# Tuning a minibinder against a cyanobacterial PH domain-containing protein

The target is a PH domain-containing protein from Cyanobacteriota.

Target sequence: MPTNEERYRKWVNHVRNRIAEEPRQKAWVIEKECWKLIDLAIDPICSDEKVKRMLTLILDDSDMQLLEELSPFDEGDISQASLLVRKVKTRLISDLQG

Starting binder: SLEELERRYDDLMDVMVFLVSAIYDVEAEMERDPTEELEERKRELVEEYKEVKRELVEVRRMIRRVFREMRRRGGGRSKRSR

Predicted starting complex, target first:
Amino acid sequence: MPTNEERYRKWVNHVRNRIAEEPRQKAWVIEKECWKLIDLAIDPICSDEKVKRMLTLILDDSDMQLLEELSPFDEGDISQASLLVRKVKTRLISDLQG
Amino acid sequence: SLEELERRYDDLMDVMVFLVSAIYDVEAEMERDPTEELEERKRELVEEYKEVKRELVEVRRMIRRVFREMRRRGGGRSKRSR
Repeated sequence: MPTNEERYRKWVNHVRNRIAEEPRQKAWVIEKECWKLIDLAIDPICSDEKVKRMLTLILDDSDMQLLEELSPFDEGDISQASLLVRKVKTRLISDLQG
Repeated sequence: SLEELERRYDDLMDVMVFLVSAIYDVEAEMERDPTEELEERKRELVEEYKEVKRELVEVRRMIRRVFREMRRRGGGRSKRSR
């Protein structure tokens, strides 16, 4: 069973491969892959617990509490989800360089 | 097919990310010029976003169902799965 760190590194490599497939769309690929990750974590029926655990490497306890409270169908939650996506994106961009 | 569902999911994610960006742009403009036209535009974008999210949830449920079926048939237990 992969550790949270191993799962995160696999995800970064996945994003790196997706960028290589569409190198002129790097910023769009990054944004989309970060949203995919958050979307998997907040699925109202089958949230991905492995993704949530991996996200603890990036998000602090208050961010994780917010993630648990988000609804994919509530307009007020779009702004809050975007803040979490920005944190994930910032960490991903840093790790793509290294 | 799984390939069609995964393509649909990826396409829906493109639409969702575009809608989030469009909502942000309208919100930024509303801070400078709060008009009823911009509020109506935001409401329209939010409704489109909600529709896309409903489809994403449904497509993901279909993908999970396909994987469940593949494991049940492919793992029909002549040998232990990993």

All structures and outcomes below are computed predictions, plausible but untested by experiment.

## 1. What does Y49R do?

Y49, on the binder's second helix, rests against target I78.

Prediction: The modelled interface deteriorates, so the starting design remains the incumbent. Arginine still reaches I78, but binder M16 loses contact with target W35. A charged side chain probably suits this hydrophobic patch less well than a ring.

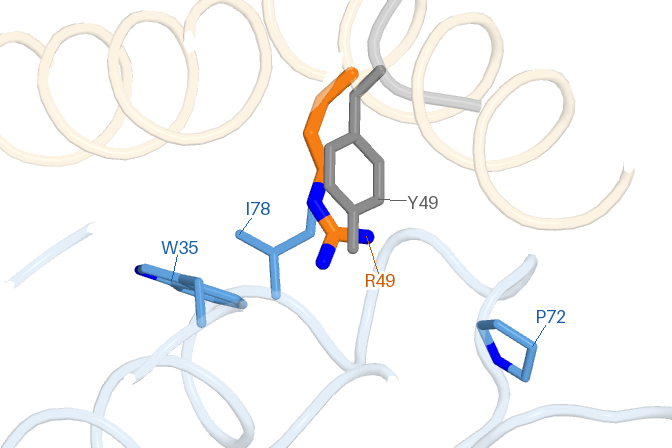
Y49R beside target W35, P72 and I78, with the old side chain gray, the new one orange and target residues blue. Here and below, any dashes link polar atoms that lie close in one sampled model; the text follows the consensus of the predictions, so the two can differ.

## 2. How does D14A/V17D/V46A/R54Y fare?

On helix 1, D14 hydrogen-bonds to target W28 and pairs with target K32, while V17 touches target W28, E31 and W35. On helix 2, V46 meets target E75 and R54 meets target F73.

Prediction: The set is expected to hurt badly, leaving no reliable binding pose. Removing a salt bridge and pushing an acid among tryptophans are both plausible causes.

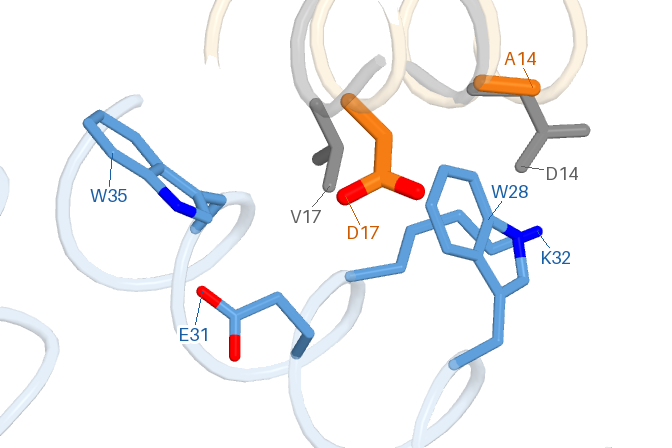
V17D and D14A, overlaid on the earlier pose, near target W28, E31, K32 and W35.

## 3. What comes of M13Y/V46F/V57S?

M13, on helix 1, lies against target K32, W35 and K36. On helix 2, V46 touches target E75, and V57 touches target P44 and I45.

Prediction: The modelled interface improves, and all three changes carry forward. Y13 keeps methionine's contacts and hydrogen-bonds to target D39, a bond binder Y9 gives up. F46 spreads across target D74, E75 and I78, and S57 hydrogen-bonds to target D43. Larger rings may fill the interface better, though no change is isolated.

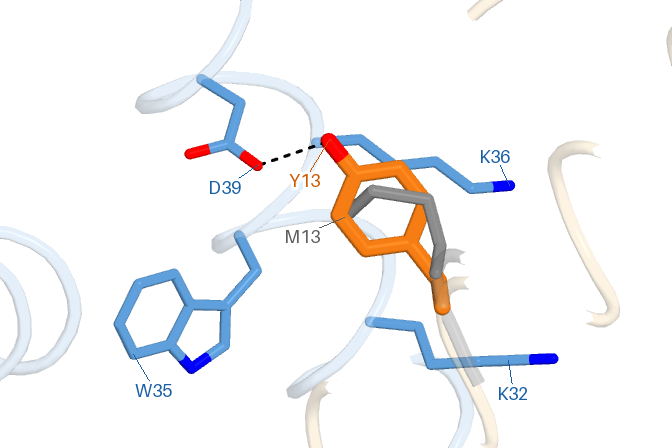
M13Y with target K32, W35, K36 and D39.

## 4. What about F18T/F46I/R82K?

F18, on helix 1, grazes target W28, and F46 covers target D74, E75 and I78. R82, in the binder's tail, has no lasting partner.

Prediction: Binding is expected to be far weaker, with no dependable placement. Losing two aromatic rings may remove too much packing surface.

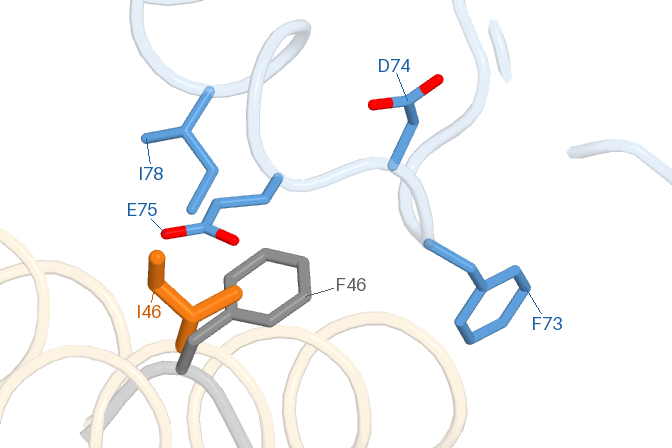
F46I, overlaid on the earlier pose, near target F73, D74, E75 and I78.

## 5. Where does F46H/K53L/S57D/R64N lead?

All four sit on helix 2. Beyond F46's patch, K53 pairs with target D39 and touches target P72, S57 bonds to target D43, and R64 bonds to the backbone of target C46.

Prediction: The modelled interface deteriorates sharply, and the pose becomes uncertain. Removing two positive charges and adding a negative one probably suits this acidic stretch poorly.

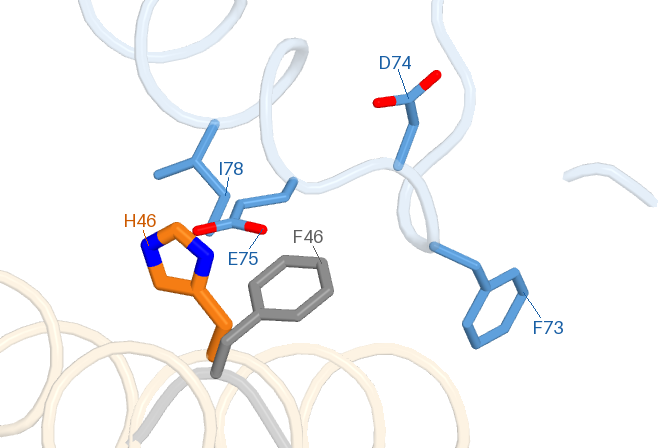
F46H, overlaid on the earlier pose, near target F73, D74, E75 and I78.

## 6. What follows from V17S/F46V/K53M/R64L?

V17 nestles against target W28, K32 and W35. Binder F46, K53 and R64 hold the contacts just described.

Prediction: This round is expected to hurt greatly, and no convincing complex emerges. Shrinking positions 17 and 46 together may strip away hydrophobic contact, although the starting design did dock with V46.

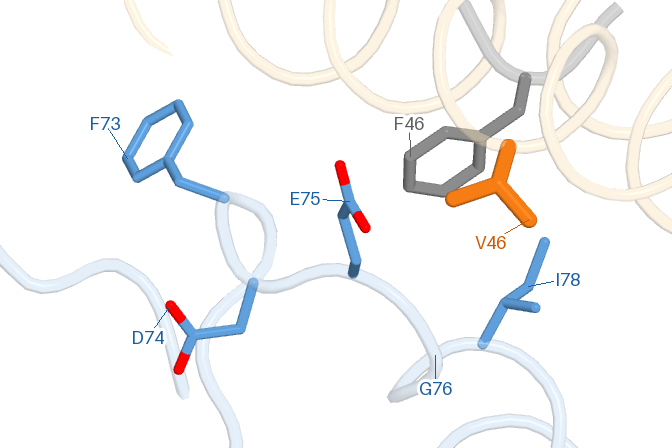
F46V with target F73, D74, E75 and I78.

## 7. How does D10W/V17I/V20M/R80S compare?

On helix 1, D10 forms salt bridges with target R18, K32 and K36. V17 and V20 both touch target W35, and V20 also reaches target I78. Tail residue R80 sits near the like charge of target K50.

Prediction: The variant is predicted to bind far more weakly, without a settled pose. Losing D10's charge pairing is a likely cause, and larger side chains might also crowd W35.

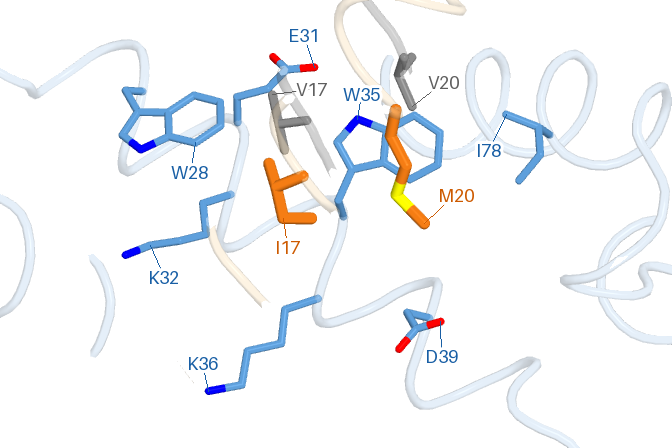
V17I and V20M near target W28, K32, W35 and I78.

## 8. What does F18Y do?

F18 makes only glancing contact with target W28.

Prediction: The change is expected to help, and Y18 joins the incumbent. It too only brushes W28, so the contacts do not explain the gain.

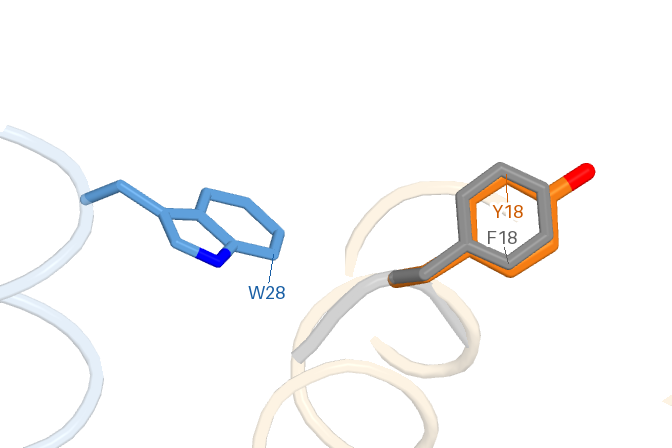
F18Y beside target W28.

## 9. How does K50R fare?

Binder K50, on helix 2, leans on target F73.

Prediction: The modelled interface deteriorates greatly. Arginine still touches F73, while binder R60 loses contact with target D39. That small difference hardly explains so large a setback.

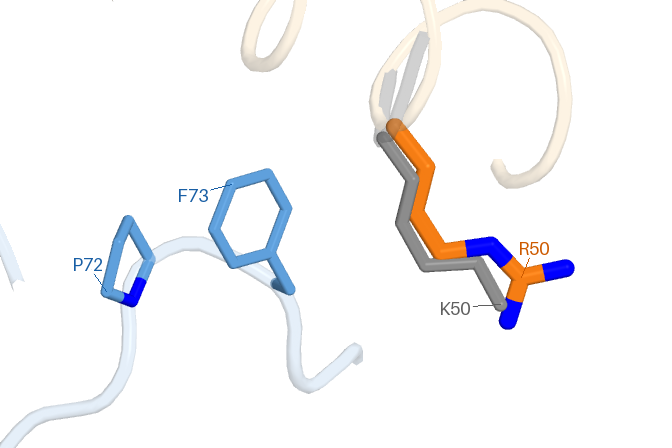
K50R beside target P72 and F73.

## 10. What comes of Y13F/M16I/K50R?

Y13 hydrogen-bonds to target D39, its helix 1 neighbour M16 touches target W35, and K50 meets target F73.

Prediction: Weaker binding is expected. Packing at all three positions survives, but F13 lacks the hydroxyl that bonded to D39. Binder R60 gains target C46, and binder Y24 loses target S79. Since K50R alone is predicted to hurt, the missing bond cannot be singled out.

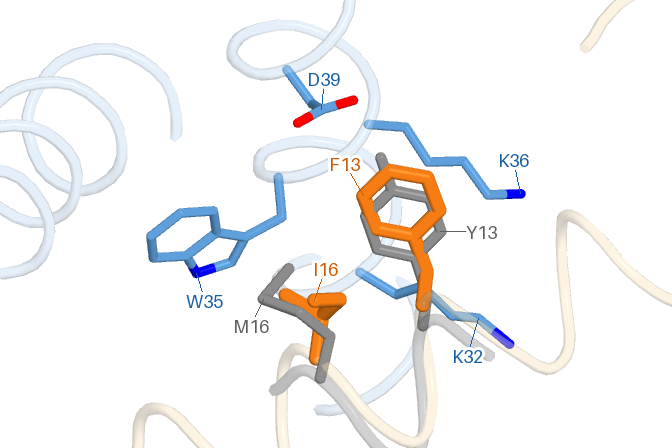
Y13F and M16I with target K32, W35, K36 and D39.

## 11. What about Y24L/F46L/R60Y/R61Y?

Y24, on helix 1, touches target S79 and bonds to target S82. On helix 2, F46 covers target F73 through E75 and I78. R60 touches target D39 and L40 and pairs with target D43, while R61 meets target C46.

Prediction: The modelled interface deteriorates. Of those target partners, L24 keeps only S79 and L46 only E75. Y60 touches L40 and C46, and Y61 has no steady contact. Reduced packing and lost polar bonds probably both contribute.

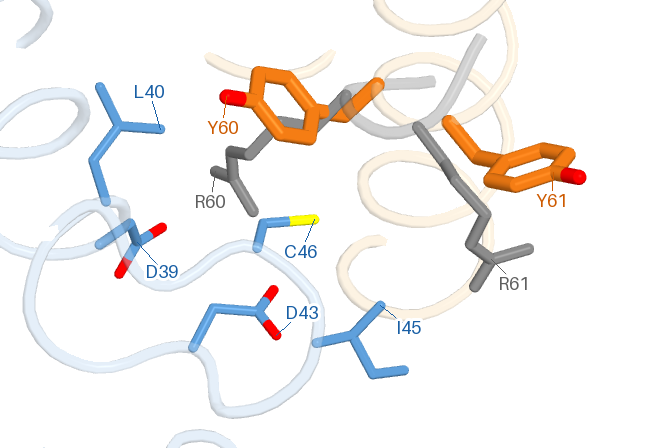
R60Y and R61Y near target D39, L40, D43, I45 and C46.

## 12. Where does K50R/R60F/R80F lead?

K50 touches target F73, R60 pairs with target D43, and R80 has no stable partner.

Prediction: Much weaker binding is predicted. R50 now pairs with target E75, but binder F46 loses target F73 and D74. F60 touches target L40 and C46 without a salt bridge, and F80 stays unengaged. K50R and the lost charge at position 60 are both suspects.

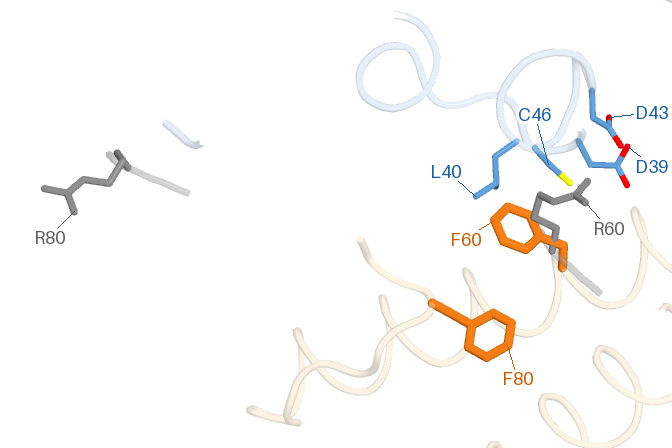
R60F and R80F, with target D39, L40, D43 and C46.

## 13. What follows from D14S/V17I/F46E/R64Y?

D14 and V17 both engage target W28 and K32, F46 covers the patch around target E75, and R64 touches target C46.

Prediction: These changes are expected to hurt severely, and the binder cannot be placed reliably. Glutamate would face the acidic target D74 and E75, so repulsion may compound the loss of D14's salt bridge.

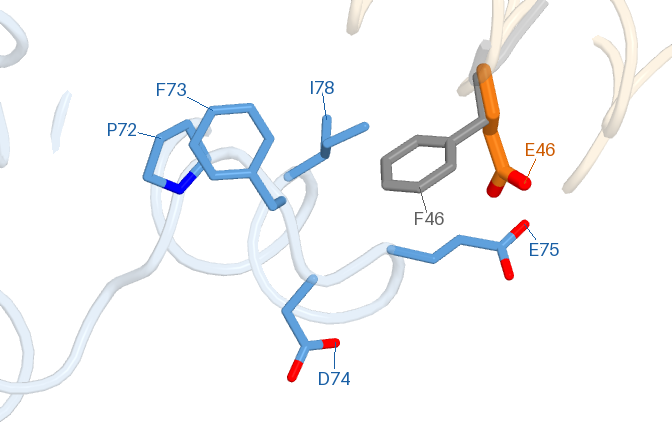
F46E, overlaid on the earlier pose, near target F73, D74, E75 and I78.

## 14. How does D10F/D14I/M16F/R60I compare?

D10 and D14 pair with the basic cluster around target K32, M16 touches target W35, and R60 pairs with target D43.

Prediction: The modelled interface deteriorates drastically, leaving no trustworthy pose. Three salt-bridging residues turn hydrophobic at once, which probably spoils the charge match.

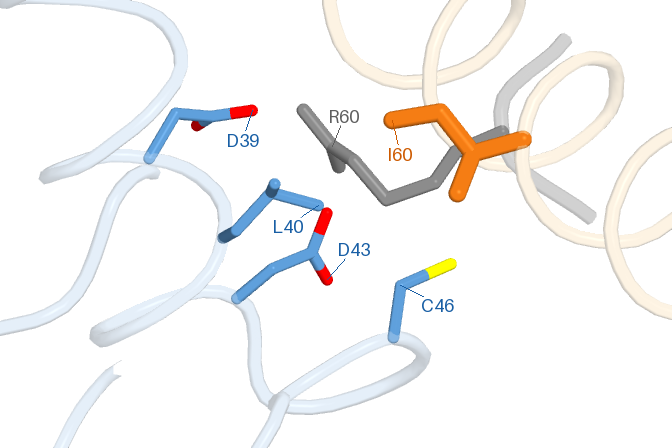
R60I near target D39, L40, D43 and C46.

## 15. What comes of S21H/Y24L/K53M/R80F?

S21, on helix 1, and R80 lack steady contacts. Y24 engages target S79 and S82, while K53 pairs with target D39 and touches target P72.

Prediction: The variant is predicted to bind more tightly and becomes the incumbent. H21 hydrogen-bonds to target E31. F80 settles against target R7, W11, H14 and L37, adding a backbone hydrogen bond with H14. L24 keeps only target S79, and M53 only target P72.

The new contacts seem to outweigh the lost bonds, but the credit cannot be divided. F80 finds no partner in round 12, so its docking appears to depend on context.

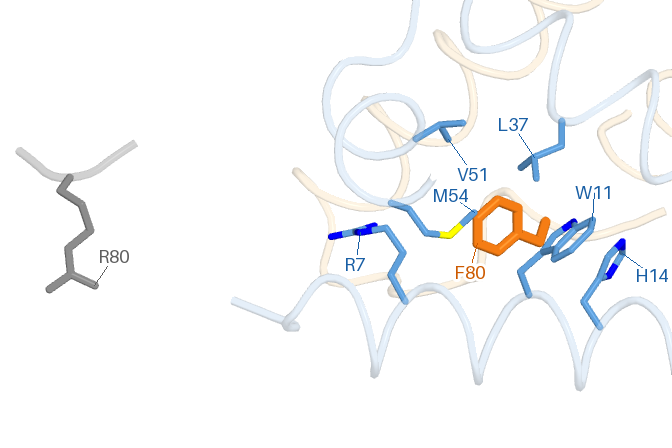
R80F, with the old binder overlaid on the new pose, near target R7, W11, H14 and L37.

## 16. What does R54M/S78G/S81D do?

R54 rests on target F73. In the binder's tail, S78 has no steady partner and S81 skims target H14.

Prediction: The modelled interface is essentially unchanged, so the incumbent stays. Methionine keeps the F73 contact, suggesting that charge matters little there, and neither new tail residue engages the target.

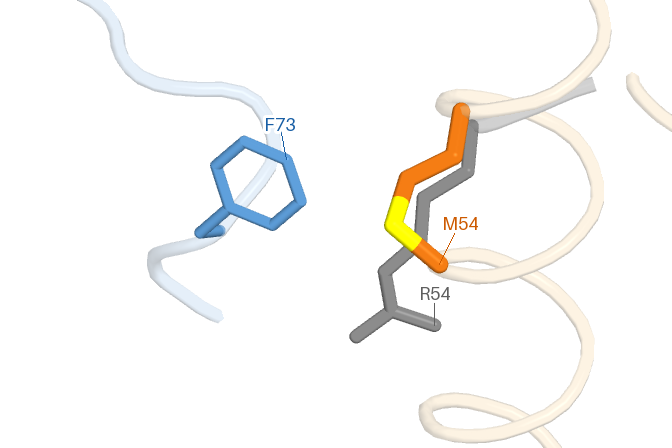
R54M beside target F73.

## What this target wants from a binder

The best design carries M13Y/F18Y/S21H/Y24L/V46F/K53M/S57 in place of V57, plus R80F in the tail. Its interface is modelled with confidence, and it is predicted to bind far more tightly than the start.

Final binder: SLEELERRYDDLYDVMVYLVHAILDVEAEMERDPTEELEERKRELFEEYKEVMRELSEVRRMIRRVFREMRRRGGGRSKFSR

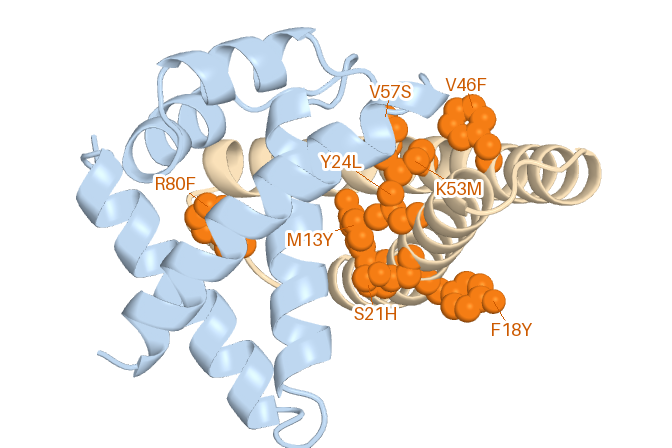
The final complex, with the target pale blue, the binder pale orange and changed side chains as orange spheres.

On helix 1, the predictions favor acids at positions 10 and 14, facing target R18, K32 and K36. They also favor hydrophobic M16, V17 and V20 around target W35, tyrosines at 13 and 18, and possibly a hydrogen-bonding residue at 21.

On helix 2, they favor rings at 46 and 49 beside target I78, lysine at 50, and S57 and R60 facing target D43. In the tail, phenylalanine at 80 may add a foothold near target W11.

The clearest changes to avoid are arginine at 49 or 50, each tried alone. Combined changes also argue against removing the salt bridges at 10, 14 and 60, making position 17 polar, or giving up phenylalanine at 46.